Nanobody substitutions against phenylethanolamine N-methyltransferase

The target is phenylethanolamine N-methyltransferase from Galeoidea, possibly a single domain: MDVGSSPLWDLRHLFQTDTEFVSFREKWQEKEKKLRDSIKQVLKCDVHQNNPLHPVELEPVDCLMTSLCLEAACKDKAAYCTAVRNVTSLLKPGGMLIMITVLNETFYTVDKHKFSCLKFDQAFLEKTLKEAGYEIEQLENFIIPKTINTISDCDAAIFLVARKKECFVLNQ

The starting nanobody, numbered sequentially along its chain, is: QVQLVESGGGLVQAGGSLRLSCAASGFTSMILYMAWYRQAPGKEREWVAAINLLYGETKYADSVKGRFTISRDNAKNTVYLQMNSLKPEDTAVYYCYVNSKGEYWGQGTQVTVSA

This is the structural model for those sequences.
Amino acid sequence: MDVGSSPLWDLRHLFQTDTEFVSFREKWQEKEKKLRDSIKQVLKCDVHQNNPLHPVELEPVDCLMTSLCLEAACKDKAAYCTAVRNVTSLLKPGGMLIMITVLNETFYTVDKHKFSCLKFDQAFLEKTLKEAGYEIEQLENFIIPKTINTISDCDAAIFLVARKKECFVLNQ
Amino acid sequence: QVQLVESGGGLVQAGGSLRLSCAASGFTSMILYMAWYRQAPGKEREWVAAINLLYGETKYADSVKGRFTISRDNAKNTVYLQMNSLKPEDTAVYYCYVNSKGEYWGQGTQVTVSA
């Protein structure tokens, strides 16, 4: 069963560039514990279903965070576009999406095991988000030279922040 | 302004240990990759060890596997290279490398291992 949410593993990656997340070793353990204690629910998630949390019906949230998930969960671009729309239903109008993903990656390696990934470029990513009703507020492209990338074949990582539009009726 | 400051190099007898540090400052974007490289006199710079922060994995060159350990202090944006069981062939200038919105190199620190 595929879990599309990325709670604690991804939070460390999100905070590595932020001085607010600076901590001594012992303070890091305390911050991690406080975060774990703040988790209200752990739910099964299938990004390919209209309600990814089916059968649970959660009130729409203010912020959706995803890291290195959708490109690994989707076999083709049509499935990716559908998965984006499905997870977007979990988010309030005017809500915020924070995403970390990779460009032009066909595989990545964990230990000695290879995993496939959906290949796409930045133009496709931006188009998909805009068609799903987002306005991209911040996008940072991190080029990864092939000479240092020993884990995957991606060209770059993307960090983005997007806002779900509040009005989505008939004028489109 | 981005800066990488290496420290911890020096002279040590074979079989000994050293711990190198690289303090990274001035980064305002996500750090994706931190690594150590080395260059012996008359040789090309070679990769030694790396932390891939995007995927959360460490990797080592075969020549140092089991003897060297790369680690990171997230609170300080500092990467370390613990070097144990040092050999004369480990003698080199050791360079810190960081990938963020670009590639960044430190000035290098000399490690000399005497027989």

Structures and binding changes alike come from a computer's prediction for each variant, not from measurement.

1. What does I31L do in the nanobody's CDR1, where Ile31 has no regular partner on the target? Computed binding stays about level. Leu31 finds no partner either, although the nanobody moves and its Leu54 leaves target Leu68. A hydrophobic side chain of equal size seems tolerated, and the starting design remains the parent sequence.

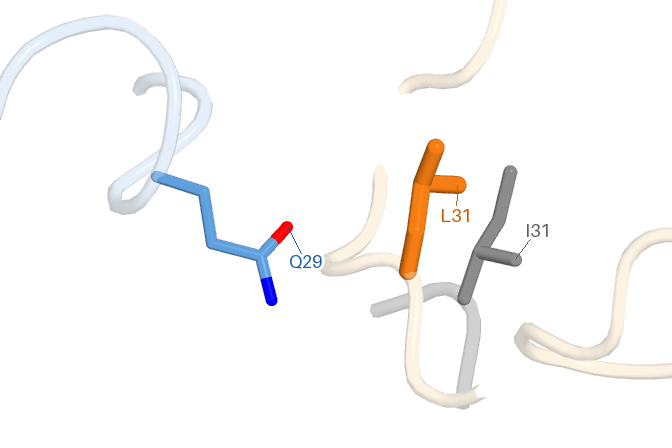
I31L near target Gln29, with the old side chain gray, the new one orange and the target blue. These views use one predicted model apiece and draw its polar contacts as dashes; the text follows the consensus of the predictions, so the two can differ.

2. In CDR2, Glu57 rests against target Ile151, so what follows when E57Q removes its charge? The predicted effect is strongly positive. The nanobody repositions, and Gln57 keeps that contact while hydrogen bonding to the backbone of target Thr109. An amide can donate a hydrogen bond where a carboxylate cannot, which probably explains the gain. This mutant becomes the parent sequence.

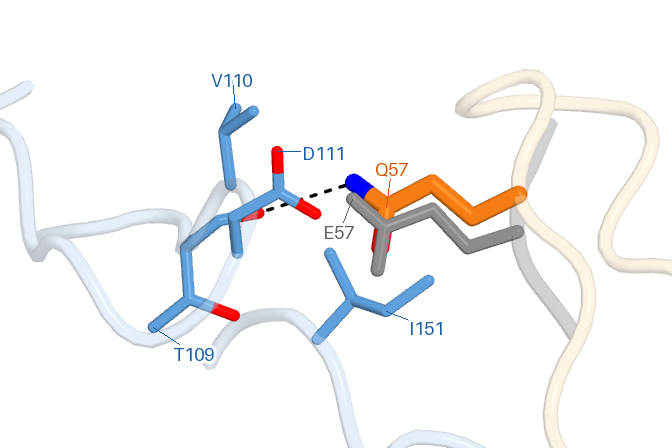
E57Q with target Thr109, Val110, Asp111 and Ile151.

3. Asn52 of CDR2 also leans on target Ile151; how does the smaller side chain of N52S fare? Computed binding goes up. Ser52 only grazes Ile151, but the nanobody resettles, and its Tyr33 reaches target Ile144 and hydrogen bonds to target Asn149. Binder Ser29 loses its hydrogen bond to target Glu140, and binder Asn99 leaves target Ile148. Serine may make room for a better fit nearby, and it joins the parent sequence.

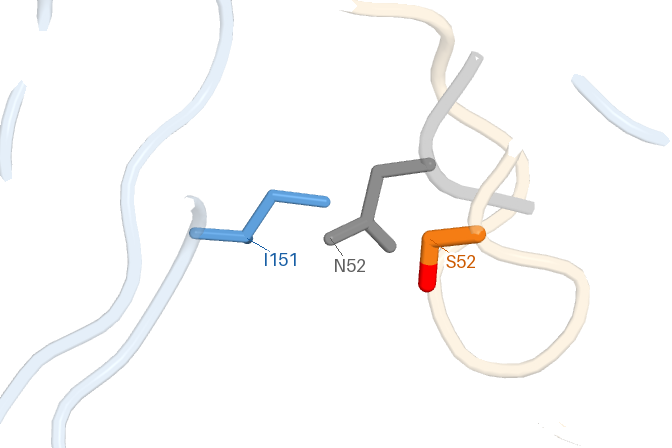
N52S beside target Ile151.

4. What happens when Y97F takes the hydroxyl from Tyr97, a CDR3 residue lying against target Ile148? Computed binding goes down sharply. Phe97 still meets Ile148, which trades its contact with binder Tyr37 for one with Asn99, while binder Ala75 reaches target Arg25. The hydroxyl may help organize this patch, though the contacts hardly explain so large a loss. Tyr97 stays.

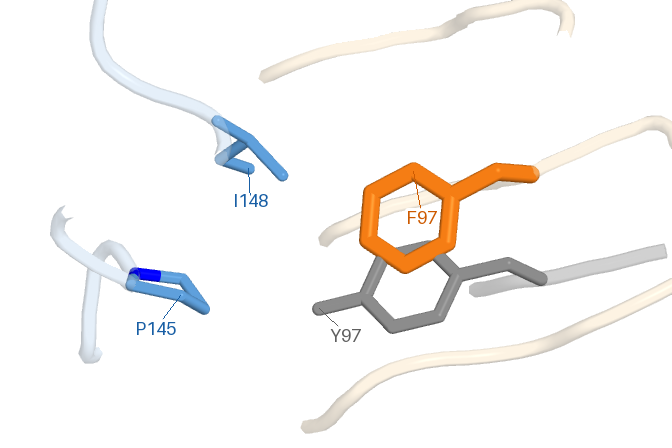
Y97F with target Pro145 and Ile148.

5. Ser100 in CDR3 brushes target Phe142 and Ile143; what does the extra methyl group of S100T bring? The predicted effect is strongly negative, and the nanobody can no longer be placed reliably. A branched side chain may crowd this spot or bend the loop, so serine remains.

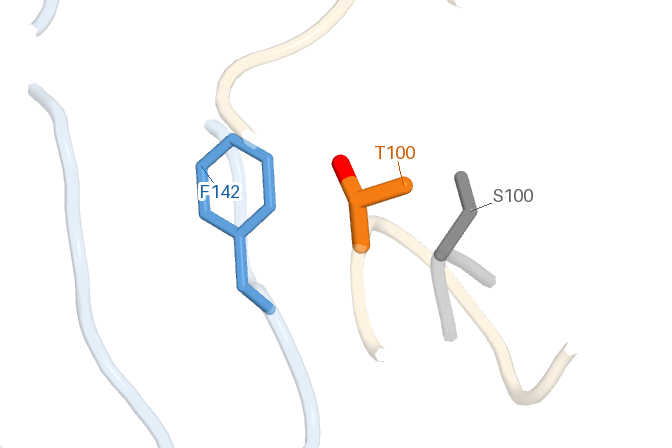
S100T beside target Phe142.

6. How do M30L, A35I and K101V act together, when CDR1's Met30 contacts target Ile100 and Phe142, its Ala35 skims target Ile148, and CDR3's Lys101 lies along target Glu140 and Phe142? Computed binding falls steeply, leaving no dependable arrangement. Three branched side chains may fit poorly where flexible or small ones sat, but none can be blamed individually. All are dropped.

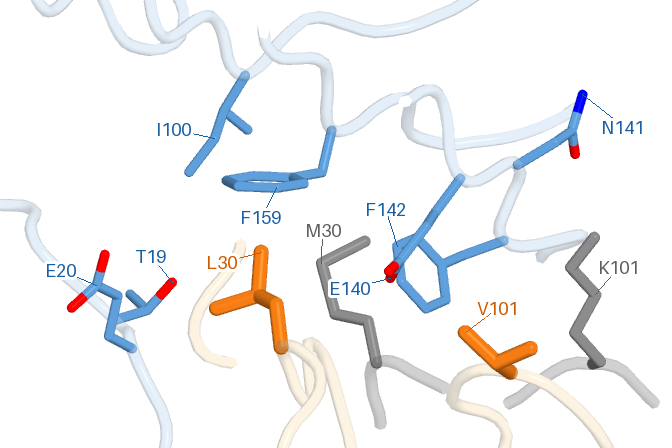
M30L and K101V amid target residues including Ile100, Glu140 and Phe142.

7. Tyr55 of CDR2 touches target Leu68, Ile151 and Ser152 and hydrogen bonds to target Glu105 and Ser152; what comes of Y55A? The predicted effect is large and negative, with the binding position now uncertain. Alanine supplies neither the ring's surface nor the hydroxyl, which likely accounts for the loss. Tyr55 is retained.

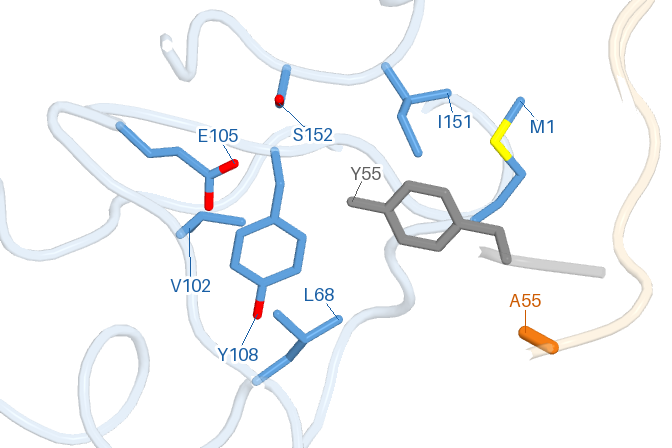
Y55A amid target residues including Leu68, Glu105, Ile151 and Ser152.

8. With CDR2's Ser52 just reaching target Ile151, what does S52T change? Computed binding goes far down, and no trustworthy complex emerges. Because the larger asparagine was accommodated here, threonine's branching next to the backbone is a likelier cause than size alone. Ser52 stays.

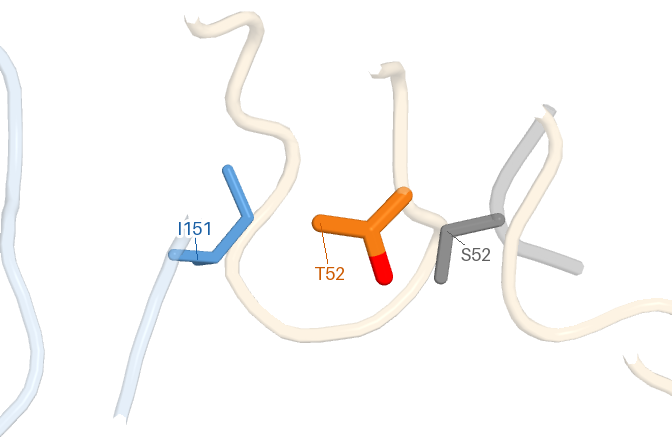
S52T beside target Ile151.

9. Ile31 in CDR1 still lacks a lasting target contact, so how does I31V turn out? The predicted effect is strongly negative. Val31 has no partner either, but binder Tyr33 packs less against target Asn149, and target Ile148 exchanges binder Tyr37 for Asn99. Since leucine was tolerated in the starting design, this position may need enough bulk to support the loop. Isoleucine is kept.

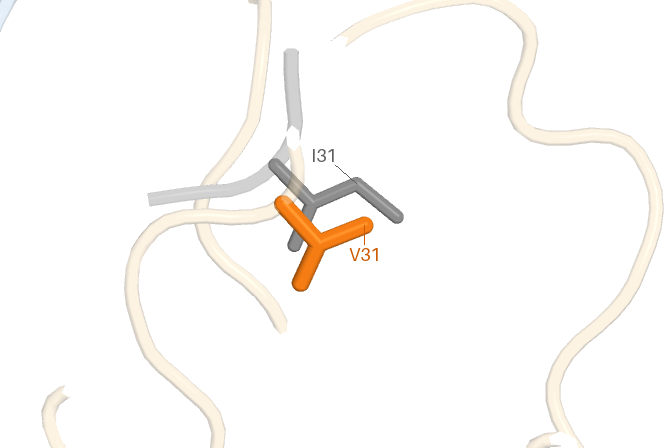
I31V, with no target residue near enough to draw.

10. What if G56L puts a side chain on Gly56, a CDR2 residue that does not consistently meet the target? Computed binding goes down, even though Leu56 reaches target His13. Glycine permits backbone angles that leucine resists, so strain in the loop may outweigh the added contact. The parent sequence is unchanged.

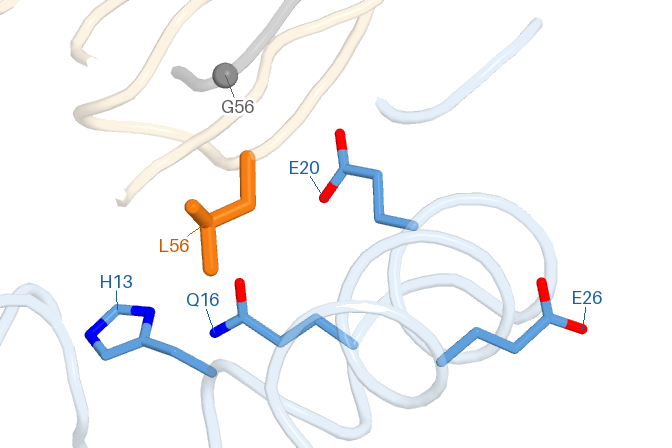
G56L with target His13, Gln16, Glu20 and Glu26.

11. What results from M30F, Y33T and S100Y, given that binder Met30 meets target Ile100 and Phe142, binder Tyr33 engages target Ile144, Ile148 and Asn149, and binder Ser100 grazes target Phe142 and Ile143? Computed binding drops heavily, and the complex becomes uncertain. Losing one ring may leave a gap while adding others crowds Phe142, but these effects cannot be separated. The mutant is set aside.

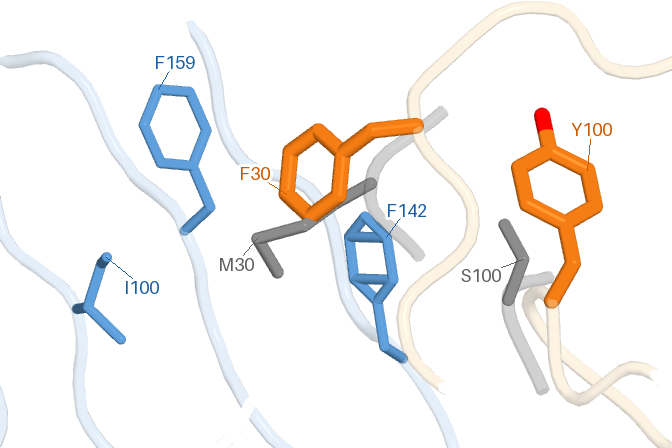
M30F and S100Y with target Ile100, Phe142 and Phe159.

12. Binder Leu32 sits among target Phe142, Ile144 and Ala157, and binder Tyr33 against target Ile144, Ile148 and Asn149. CDR2's Lys59 touches target Thr150 and Ile151 and hydrogen bonds to the target's Asp111 backbone. What do L32R, Y33L and K59N do together? Their predicted effect is strongly negative, with no reliable placement. Arginine's charge in a hydrophobic patch is one plausible cause, as are the lost ring and the shorter reach at 59. None is adopted.

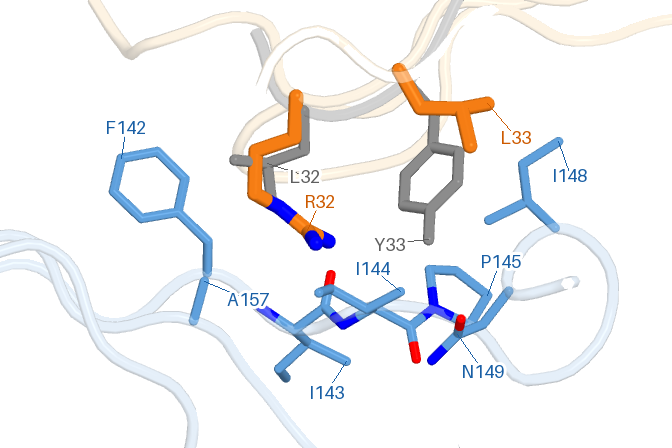
L32R and Y33L overlaid on the parent's pose, with target residues including Phe142, Ile144 and Ile148.

13. CDR1's Ser29 contacts target Phe142, while in CDR2 Ala50 skims target Ile148 and Leu53 has no regular partner; where do S29H, A50L and L53P lead? Computed binding goes up. His29 keeps Phe142 and restores the hydrogen bond to target Glu140, Leu50 lightly meets target Ile148, Thr150 and Ile151, and Pro53 remains unengaged. As the nanobody adjusts, its Tyr33 gains target Ile151 and its Trp47 leaves target Thr150. Binder Lys59 and Lys101 give up target Asp111 and Glu140 for backbone hydrogen bonds to target Thr150 and Asn141, respectively. Histidine's reach, leucine's bulk or proline's stiffness could each help, and all three enter the parent sequence.

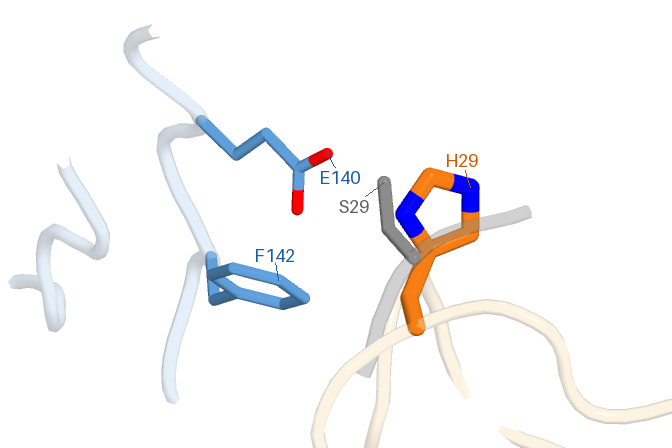
S29H with target Glu140 and Phe142.

14. How does S100D fare where CDR3's Ser100 lightly touches target Phe142 and Ile143? The predicted effect is large and negative, and no dependable complex forms. A charge beside hydrophobic residues may be costly, though the threonine result suggests that space or loop shape also matters. Serine stays.

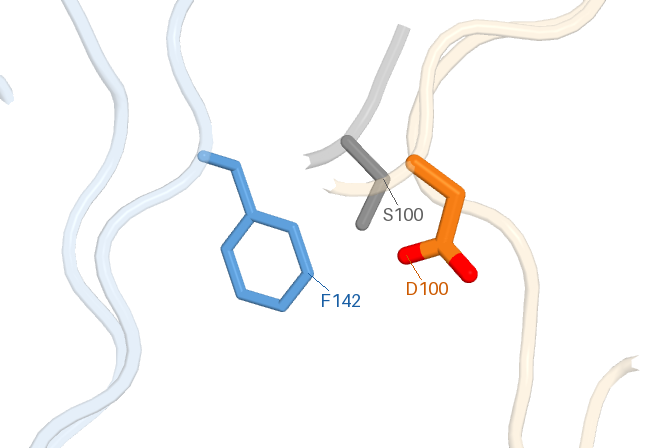
S100D beside target Phe142.

15. Leu54 in CDR2 lies against target Leu68 and Ala157; what follows from L54N? Computed binding goes down steeply, and the nanobody's position is unresolved. Asparagine is similar in size but polar, so it probably suits this hydrophobic surface poorly. Leucine remains.

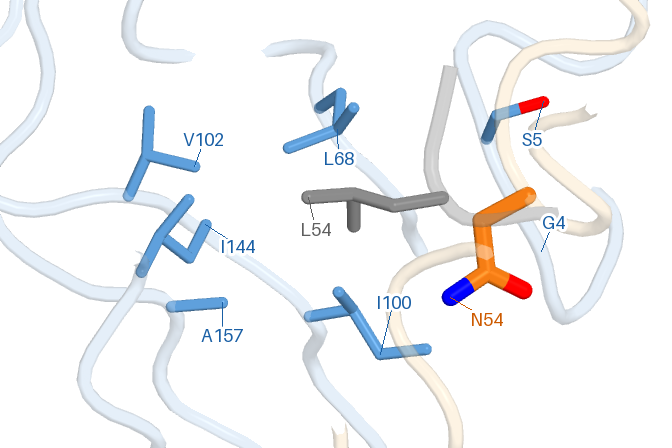
L54N overlaid on the parent's pose, with target residues including Leu68, Val102 and Ala157.

16. What does M30Q do by itself, where CDR1's Met30 rests on target Ile100 and Phe142? The predicted effect is strongly negative, with no reliable arrangement. Glutamine roughly preserves length and flexibility, which points to methionine's nonpolar character as important. Met30 is kept.

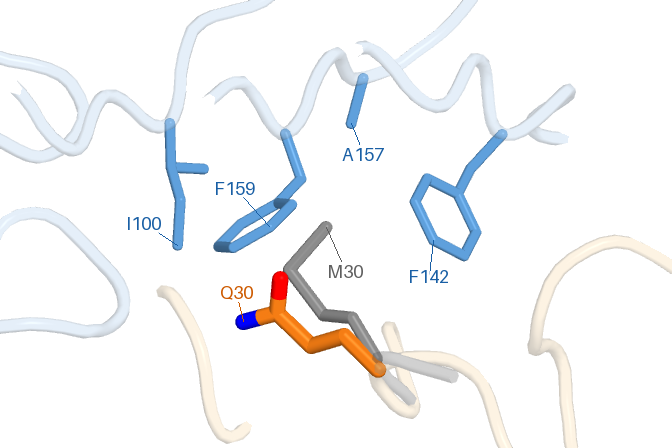
M30Q overlaid on the parent's pose, with target Ile100, Phe142, Ala157 and Phe159.

The best design is mutant 13, with computed binding far above the start. It carries S29H, A50L, N52S, L53P and E57Q: QVQLVESGGGLVQAGGSLRLSCAASGFTHMILYMAWYRQAPGKEREWVALISPLYGQTKYADSVKGRFTISRDNAKNTVYLQMNSLKPEDTAVYYCYVNSKGEYWGQGTQVTVSA

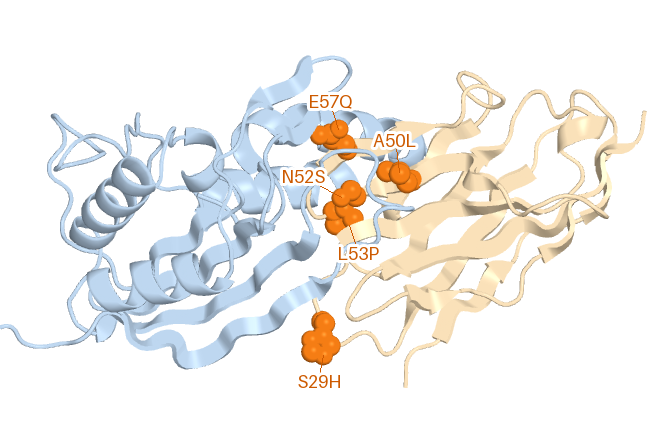
The final complex, with the target pale blue, the nanobody pale orange and side chains changed from the start as orange spheres.

The predictions favor hydrophobic side chains at binder Met30, Leu32 and Leu54, covering target Leu68, Ile100, Phe142, Ile144 and Ala157. Binder Tyr33 and Tyr55 combine ring packing with hydrogen bonds, and tyrosine is preferred to phenylalanine at binder 97, against target Ile148. Around this core, the predictions favor a neutral amide at binder 57 that reaches the target backbone, and small serines at 52 and 100. The nanobody's His29, Leu50 and Pro53 are supported only as a set, and its Leu32 and Tyr33 were never changed alone.

In the binder, the predictions argue against polar replacements at 30 and 54, trimming Tyr55, threonine at 52 or 100, and aspartate at 100. They also favor keeping bulk at 31 and glycine at 56, which may shape the loops without directly holding the target.